The surface this binder covers is mostly one face of a helix, with loop residues off to one side. It belongs to RusA, a prophage-encoded Holliday junction resolvase from Carboxydocella, and our binder is a 112-residue nanobody.

The target: MSCGKEVFEFVVPGRPVPAVRMTQRGKFVKERAQQYLAYKEAVAWYAVRAGVRRINGPVAVEIIIHLADKKAGDWDNYGKAITDALNKVAYKDDRQIVDGRVIKRLCDKGEERAEVRIWKVEEVEQCG

The starting nanobody: EVQLVESGGGLVQAGGSLRLSCVASGITVSTSSLAWYRQPPGNERDWVATIAPYIELYADSVKGRFTVSRDNAKNTLYLQMNSLEPEDTATYYCWDFDTRIWGQGTLVTVSS

Computed backbone of the complex, before any changes:
């Protein structure tokens, strides 16, 4: 009866890192690029630890970014880091994401993290 | 075929050190995400440490005492275990992220 769906949930501890745009020239931003690549590796690892499996078809994702300061960057760059990291982990390609939500929250120092929920999008169904 | 073979386990007194090895074939350690797990007697497997091209991660219980590393020329993953405690007694396994393959394990016994 329920319209239950499998929802993958996991937490990435530590301060979220926003996506870094690679320029055509490649660059002198090696430290920021390495931090971003390391964060993507961490996201993928925590997803696999939580039992995240590859979804075929359309995907929804919800990401809550917890940061301890008000000078944090744009919410969409934080979301992009995580959705890019989940390519080949939660889905083949992030173009499968048809419903994405990123929420920034202020948190206490020491509580910085990203909370991630991922599920397959189904056609509207009658529960009954 | 991917194989992971652990070695280096044994009996050691509390406070001692031990270095475990995991020799890999069928994958390239330098570009892989690899982990150490351990299974204490009568318990489930617990994550210990992870190494990938850009990160190293450690379980809180081993942070500061254990170090994961690799030797790319030997295609080998290491776990250096210092300040060993009786609670570290377990069979230690290496694991490959992409293939989900486990090694067969090496037993570490820490006596008080």
């Amino acid at each position: 009866m329920s319209c239950g769906k499998e929802v993958f949930e996991f937490v990435v501890p530590g301060r979220p890192v926003p996506a870094v745009r690679m320029t055509q020239r490649g660059k002198f931003v090696k430290e920021r690029a390495q931090q971003y690549l390391a964060y993507k590796e961490a996201v993928a690892w925590y997803a696999v630890r939580a039992g995240v499996r590859r979804i075929n078809g359309p995907v929804a994702v919800e990401i809550i970014i917890h940061l301890a300061d008000k000078k944090a960057g744009d919410w969409d760059n934080y979301g992009k880091a995580i959705t890019d990291a989940l390519n080949k982990v939660a889905y083949k390609d992030d173009r499968q994401i048809v419903d994405g939500r990123v929420i920034k929250r202020l948190c206490d120092k020491g509580e910085e993290r990203a909370e991630v929920r991922i599920w397959k999008v189904e056609e509207v169904e009658q529960c009954g | 075929e991917v194989q992971l073979v652990e070695s280096g386990g044994g009996l050691v007194q509390a406070g001692g050190s031990l270095r475990l090895s995991c020799v890999a074939s069928g994958i390239t350690v330098s570009t892989s995400s690899l982990a150490w797990y351990r299974q204490p007697p009568g318990n489930e497997r617990d994550w210990v440490a992870t190494i990938a091209p850009y990160i190293e991660l450690y379980a809180d219980s081993v942070k500061g005492r254990f170090t994961v590393s690799r030797d790319n020329a030997k295609n080998t993953l290491y776990l250096q275990m210092n300040s060993l405690e009786p609670e570290d007694t377990a069979t230690y396994y290496c694991w490959d992220f992409d293939t989900r393959i486990w090694g067969q394990g090496t037993l570490v016994t820490v006596s008080s």

Every structure and binding outcome here comes from computation, not experiment. Numbering runs sequentially along each chain, with no antibody scheme.

At the outset, the nanobody's CDR2 loop lies over target L37, A38, E41 and A42, while side chains from all three CDRs and the framework gather around target W45. Each step alters the working design, our best so far.

## Step 1: Position 55

The binder with I55->E should bind far less avidly than the starting design. In CDR2, the isoleucine lies against target A38, E41 and A42, and the variant cannot be placed reliably. Presumably a carboxylate is unwelcome beside two alanines and another acid.

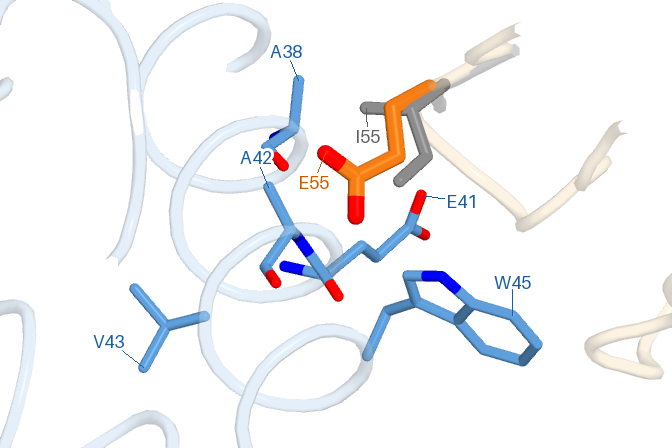
I55->E overlaid on the earlier pose near target A38, E41, A42 and W45, with the old side chain gray, the new one orange and the target blue. Each close-up shows one of several predicted models, with close polar atoms joined by dashes; the text goes by what most predictions agree on, which may be fewer bonds.

## Step 2: Position 52

A52->V makes predicted binding much weaker. This CDR2 alanine touches target E41, and with valine no dependable pose emerges. There may be too little room for a branched side chain.

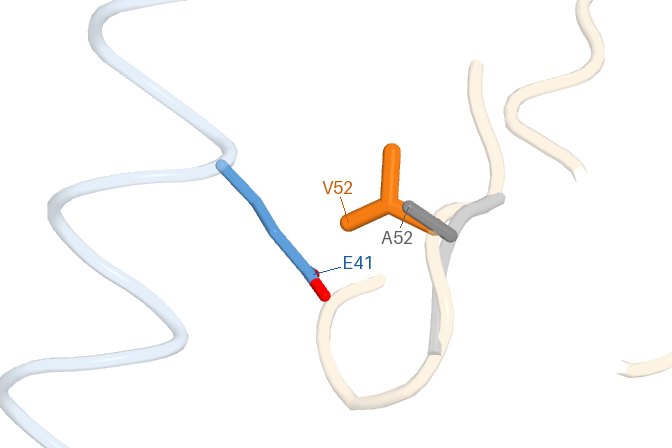
A52->V overlaid on the earlier pose beside target E41.

## Step 3: Position 54

With Y54->H, the binder's modelled hold tightens. Histidine keeps the tyrosine's contacts with target L37, A38 and E41, including the backbone hydrogen bond, and adds another hydrogen bond to E41. That plausibly outweighs the contacts neighboring I55 loses with target E41 and A42. We carry H54 forward.

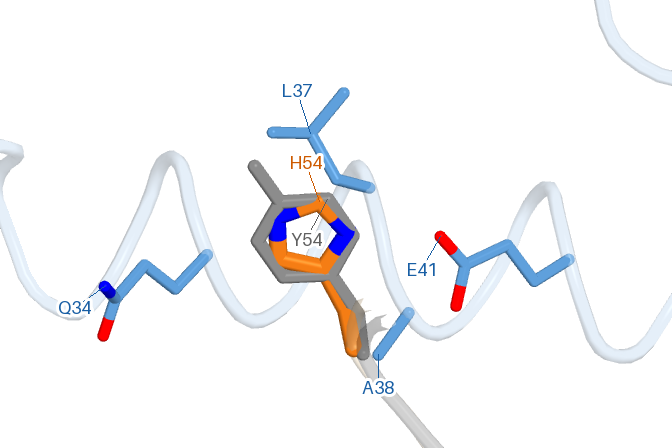
Y54->H with target Q34, L37, A38 and E41.

## Step 4: Positions 35, 57 and 97

The binder with A35->Y, L57->F and F97->L is predicted to outbind the working design. In CDR1, tyrosine reaches beyond target W45 to V48. In CDR2, F57 adds target A42 to its W45 contact, and I55 regains its lost contacts. In CDR3, leucine gives up target A44, W45 and V48, keeping only V89.

There are apparent costs: binder W95 leaves W45, and binder R100 comes near the like-charged target R54. We cannot divide the credit here, and all three substitutions stay.

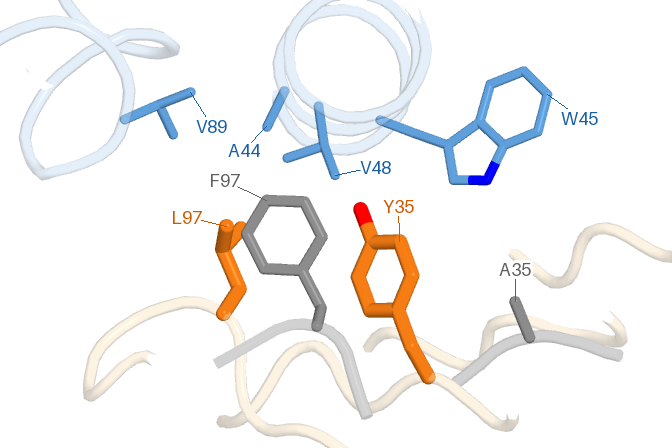
F97->L and A35->Y with target A44, W45, V48 and V89.

## Step 5: Positions 35, 52 and 55

Against the working design, Y35->A, A52->L and I55->P together likely lose on binding, and heavily. No trustworthy complex results. Alanine removes the ring touching target W45 and V48, leucine may crowd target E41, and proline lacks the backbone NH that could bond to E41. Any of these might be responsible.

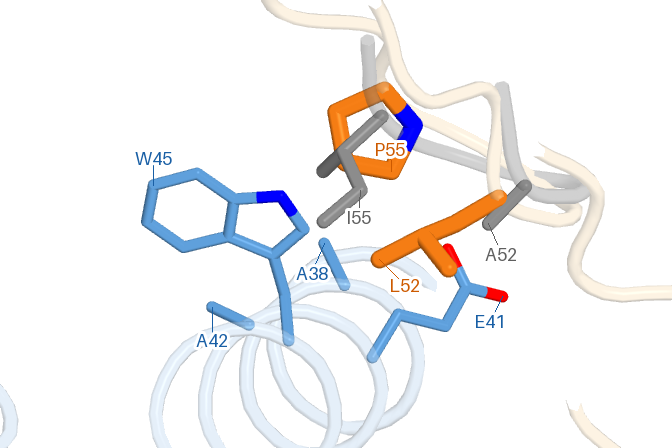
I55->P and A52->L overlaid on the earlier pose near target A38, E41, A42 and W45.

## Step 6: Positions 52, 55 and 100

Under A52->S, I55->L and R100->Q, computed affinity moves upward. Serine stays small and adds a hydrogen bond to target E41. Leucine covers target A38, E41 and A42 as isoleucine did, though without the backbone hydrogen bond. In CDR3, glutamine gives up arginine's bond to the target V89 backbone, but rests against target R54 without the repulsion. The gain belongs to the set, which becomes our working design.

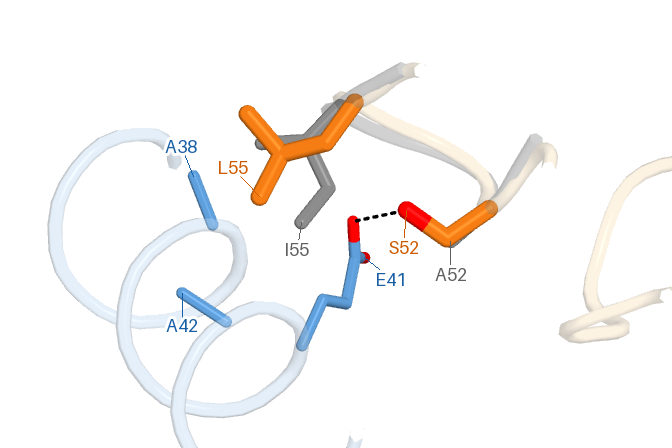
I55->L and A52->S with target A38, E41 and A42.

## Step 7: Position 98

The binder with D98->T should bind about as avidly as the working design. Both residues, in CDR3, touch target K88 and make a backbone hydrogen bond to target R54, so the negative charge seems dispensable. With no clear gain, we keep D98.

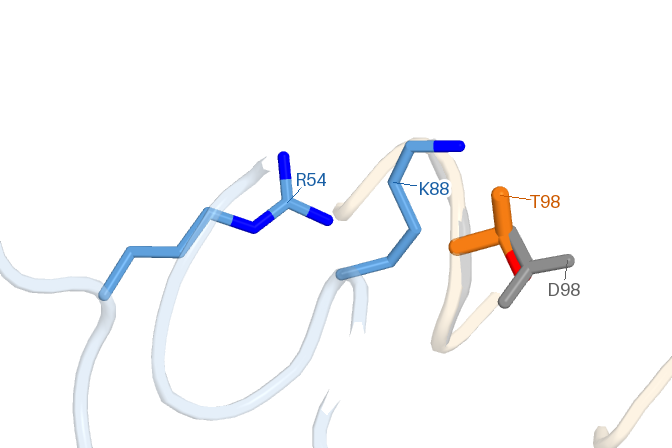
D98->T with target R54 and K88.

## Step 8: Positions 55, 57 and 98

Together, L55->F, F57->L and D98->E make predicted binding weaker. F55 trades target A38 for W45, and L57 lets go of target A42. E98 gains a salt bridge to target K88, which apparently cannot make up for the altered fit along the helix. We keep none of them.

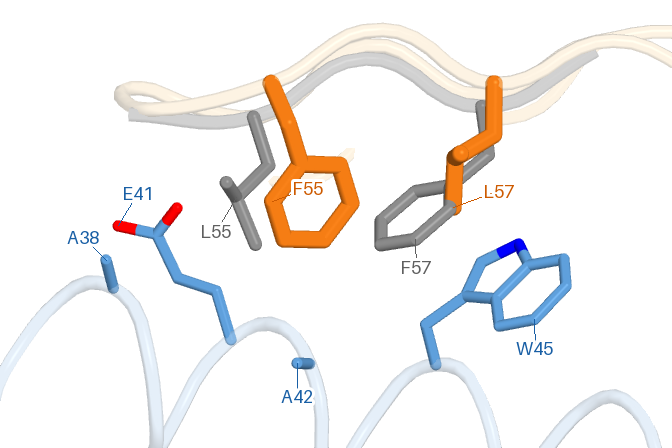
L55->F and F57->L with target A38, E41, A42 and W45.

## Step 9: Positions 35, 55 and 100

With Y35->F, L55->K and Q100->L, the modelled hold loosens sharply, and the pose becomes uncertain. Position 35 loses its hydroxyl, lysine brings charge to the spot over target A38 and A42, and leucine replaces a polar neighbor of target R54. We cannot single out a cause.

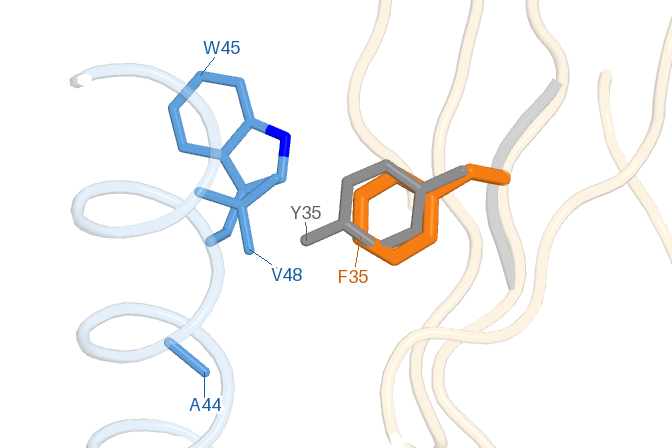
Y35->F overlaid on the earlier pose near target A44, W45 and V48.

## Step 10: Positions 35, 53 and 55

The binder with Y35->A, P53->K and L55->G is expected to underperform the working design badly. It has no credible placement. Two side chains that cover the helix are cut away, and replacing the proline beside target E41 while introducing glycine may also leave CDR2 too flexible.

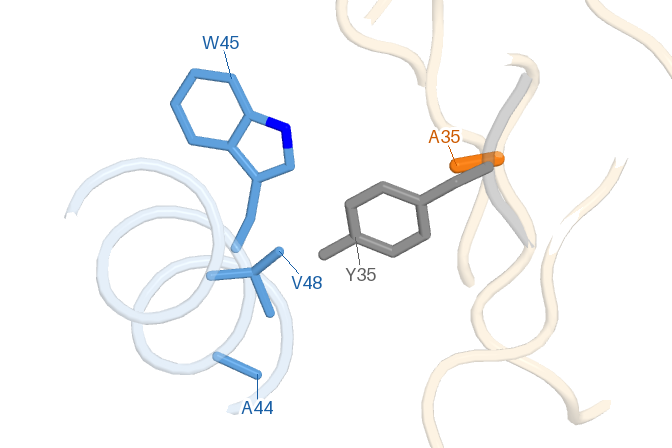
Y35->A overlaid on the earlier pose near target A44, W45 and V48.

## Step 11: Positions 35, 53 and 57

Against the working design, Y35->A, P53->K and F57->L likely lose on binding by a wide margin. A35 no longer reaches target V48, L57 swaps target A42 for Y46, and K53 only grazes target E41 despite its opposite charge.

Binder Y37, W95 and L97 now touch target W45, but binder T50 loses its hydrogen bond to that tryptophan. CDR3 also loses its V89 contact and its backbone bond to R54. Simply surrounding W45 seems insufficient.

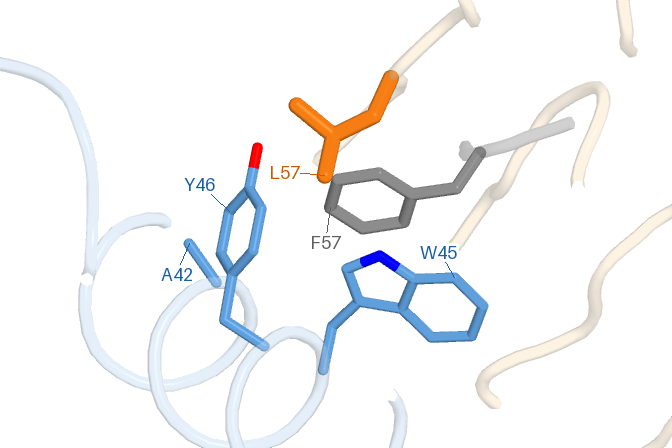
F57->L with target A42, W45 and Y46.

## Step 12: Positions 53, 57 and 98

Under P53->K, F57->V and D98->W, computed affinity drops steeply, leaving no reliable pose to inspect. The binder loses its proline beside target E41 and its ring over A42 and W45, while taking on bulk near target K88. Each is a possible cause.

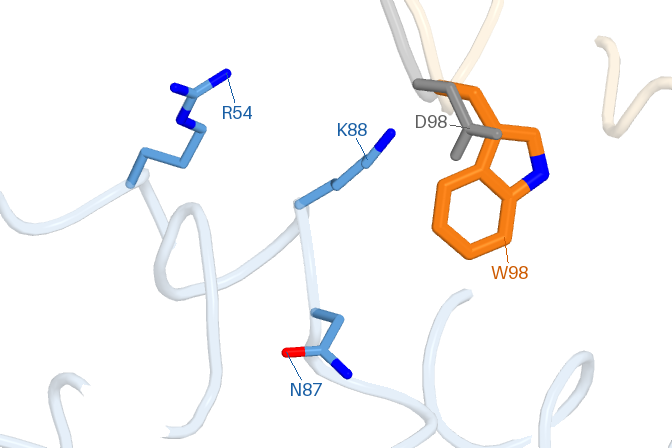
D98->W overlaid on the earlier pose near target R54, N87 and K88.

## Step 13: Position 50

The binder with T50->V should bind less avidly than the working design. Valine has nearly threonine's shape and still touches target W45, but cannot hydrogen bond to it. Nearby in CDR2, S52 also loses its bond to target E41. This points to a useful role for the hydroxyl, so T50 stays.

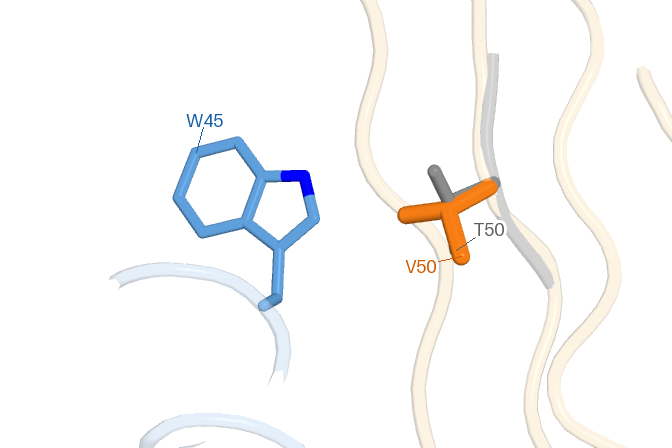
T50->V beside target W45.

## Step 14: Position 35

Y35->L makes predicted binding much weaker. Leucine touches target W45 but misses V48. Binder L97 picks up target A44 and V48, while Q100 loses target R54. The tyrosine's reach appears to matter in this design, and we retain it.

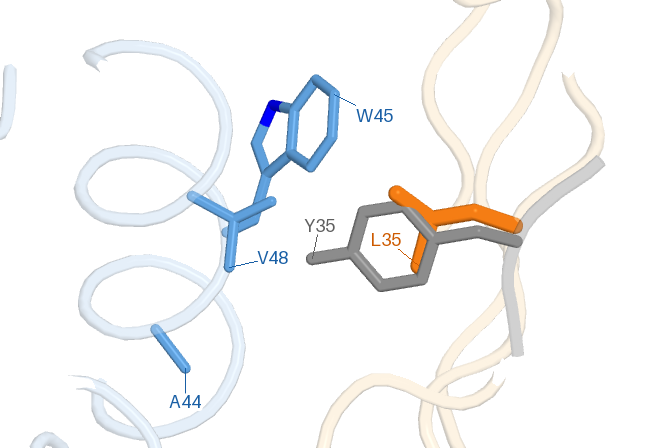
Y35->L with target A44, W45 and V48.

## Step 15: Positions 50, 53 and 55

With T50->F, P53->E and L55->V, the modelled hold loosens greatly. F50 touches target W45 without a hydrogen bond, and E53 puts a negative charge near target E41. V55 restores a backbone bond to E41 but misses target A42. Repulsion and lost contacts may both contribute, and we set the variant aside.

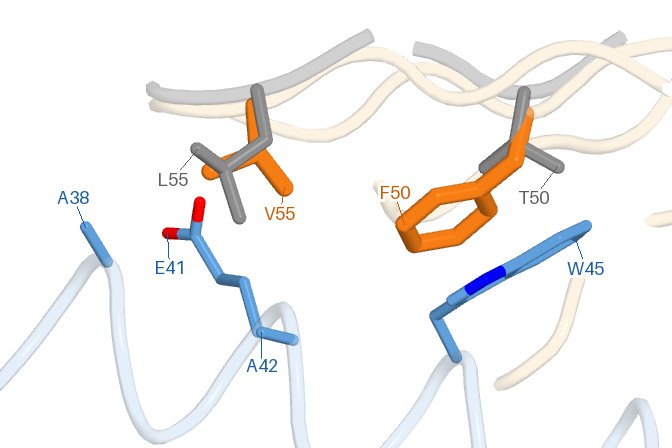
L55->V and T50->F with target A38, E41, A42 and W45.

## Step 16: Position 97

The binder with L97->F is predicted to underperform the working design. The ring adds target A44 and V48 to the V89 contact, but its neighbors pay. Binder D98 trades its backbone bond to target R54 and its snug contact with K88 for a K88 salt bridge, and Q100 loses R54. The larger side chain seems to unsettle CDR3, so L97 stays.

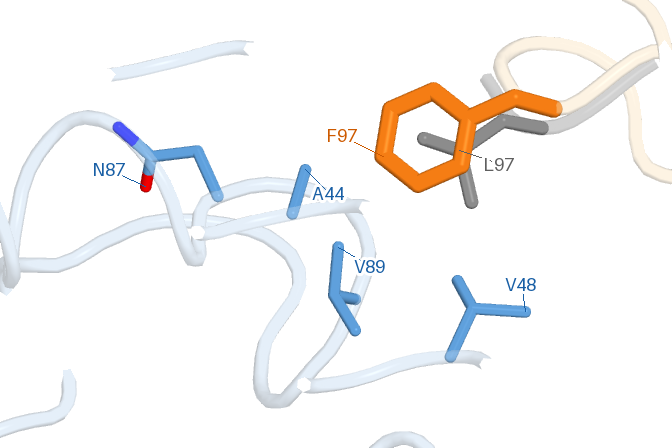
L97->F with target A44, V48, N87 and V89.

## What this target wants

The best design overall comes from step 6 and carries A35->Y, A52->S, Y54->H, I55->L, L57->F, F97->L and R100->Q. Its interface is confidently modelled, and it is predicted to bind far better than the start.

Its sequence: EVQLVESGGGLVQAGGSLRLSCVASGITVSTSSLYWYRQPPGNERDWVATISPHLEFYADSVKGRFTVSRDNAKNTLYLQMNSLEPEDTATYYCWDLDTQIWGQGTLVTVSS

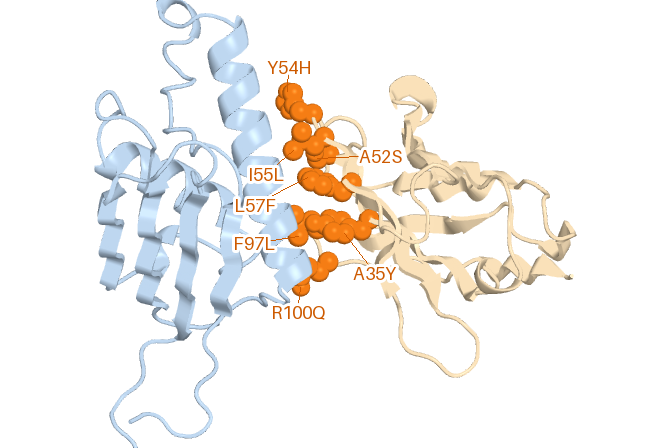
The final complex, with the target pale blue, the binder pale orange and the changed side chains as orange spheres.

Around target E41, the predictions favor hydrogen-bonding partners: a small serine at binder position 52 and histidine at 54, with proline kept between them. Over target A38 and A42, they favor leucine or isoleucine at 55.

Around target W45, they favor binder Y35, W47 and F57, plus the hydroxyl of T50, with Y35 and W95 covering target V48. At the target's loops, they favor leucine at 97 against V89, a backbone bond from 98 to R54, with aspartate or threonine serving about equally, and neutral glutamine at 100. The preferences at 57 and 100, and for serine at 52 and proline at 53, rest on combined substitutions and are less certain.

The predictions argue against acids near target E41, bulky hydrophobes at binder position 52, and shortening Y35. They also caution against counting a new contact or salt bridge as progress when it costs interactions the binder already has.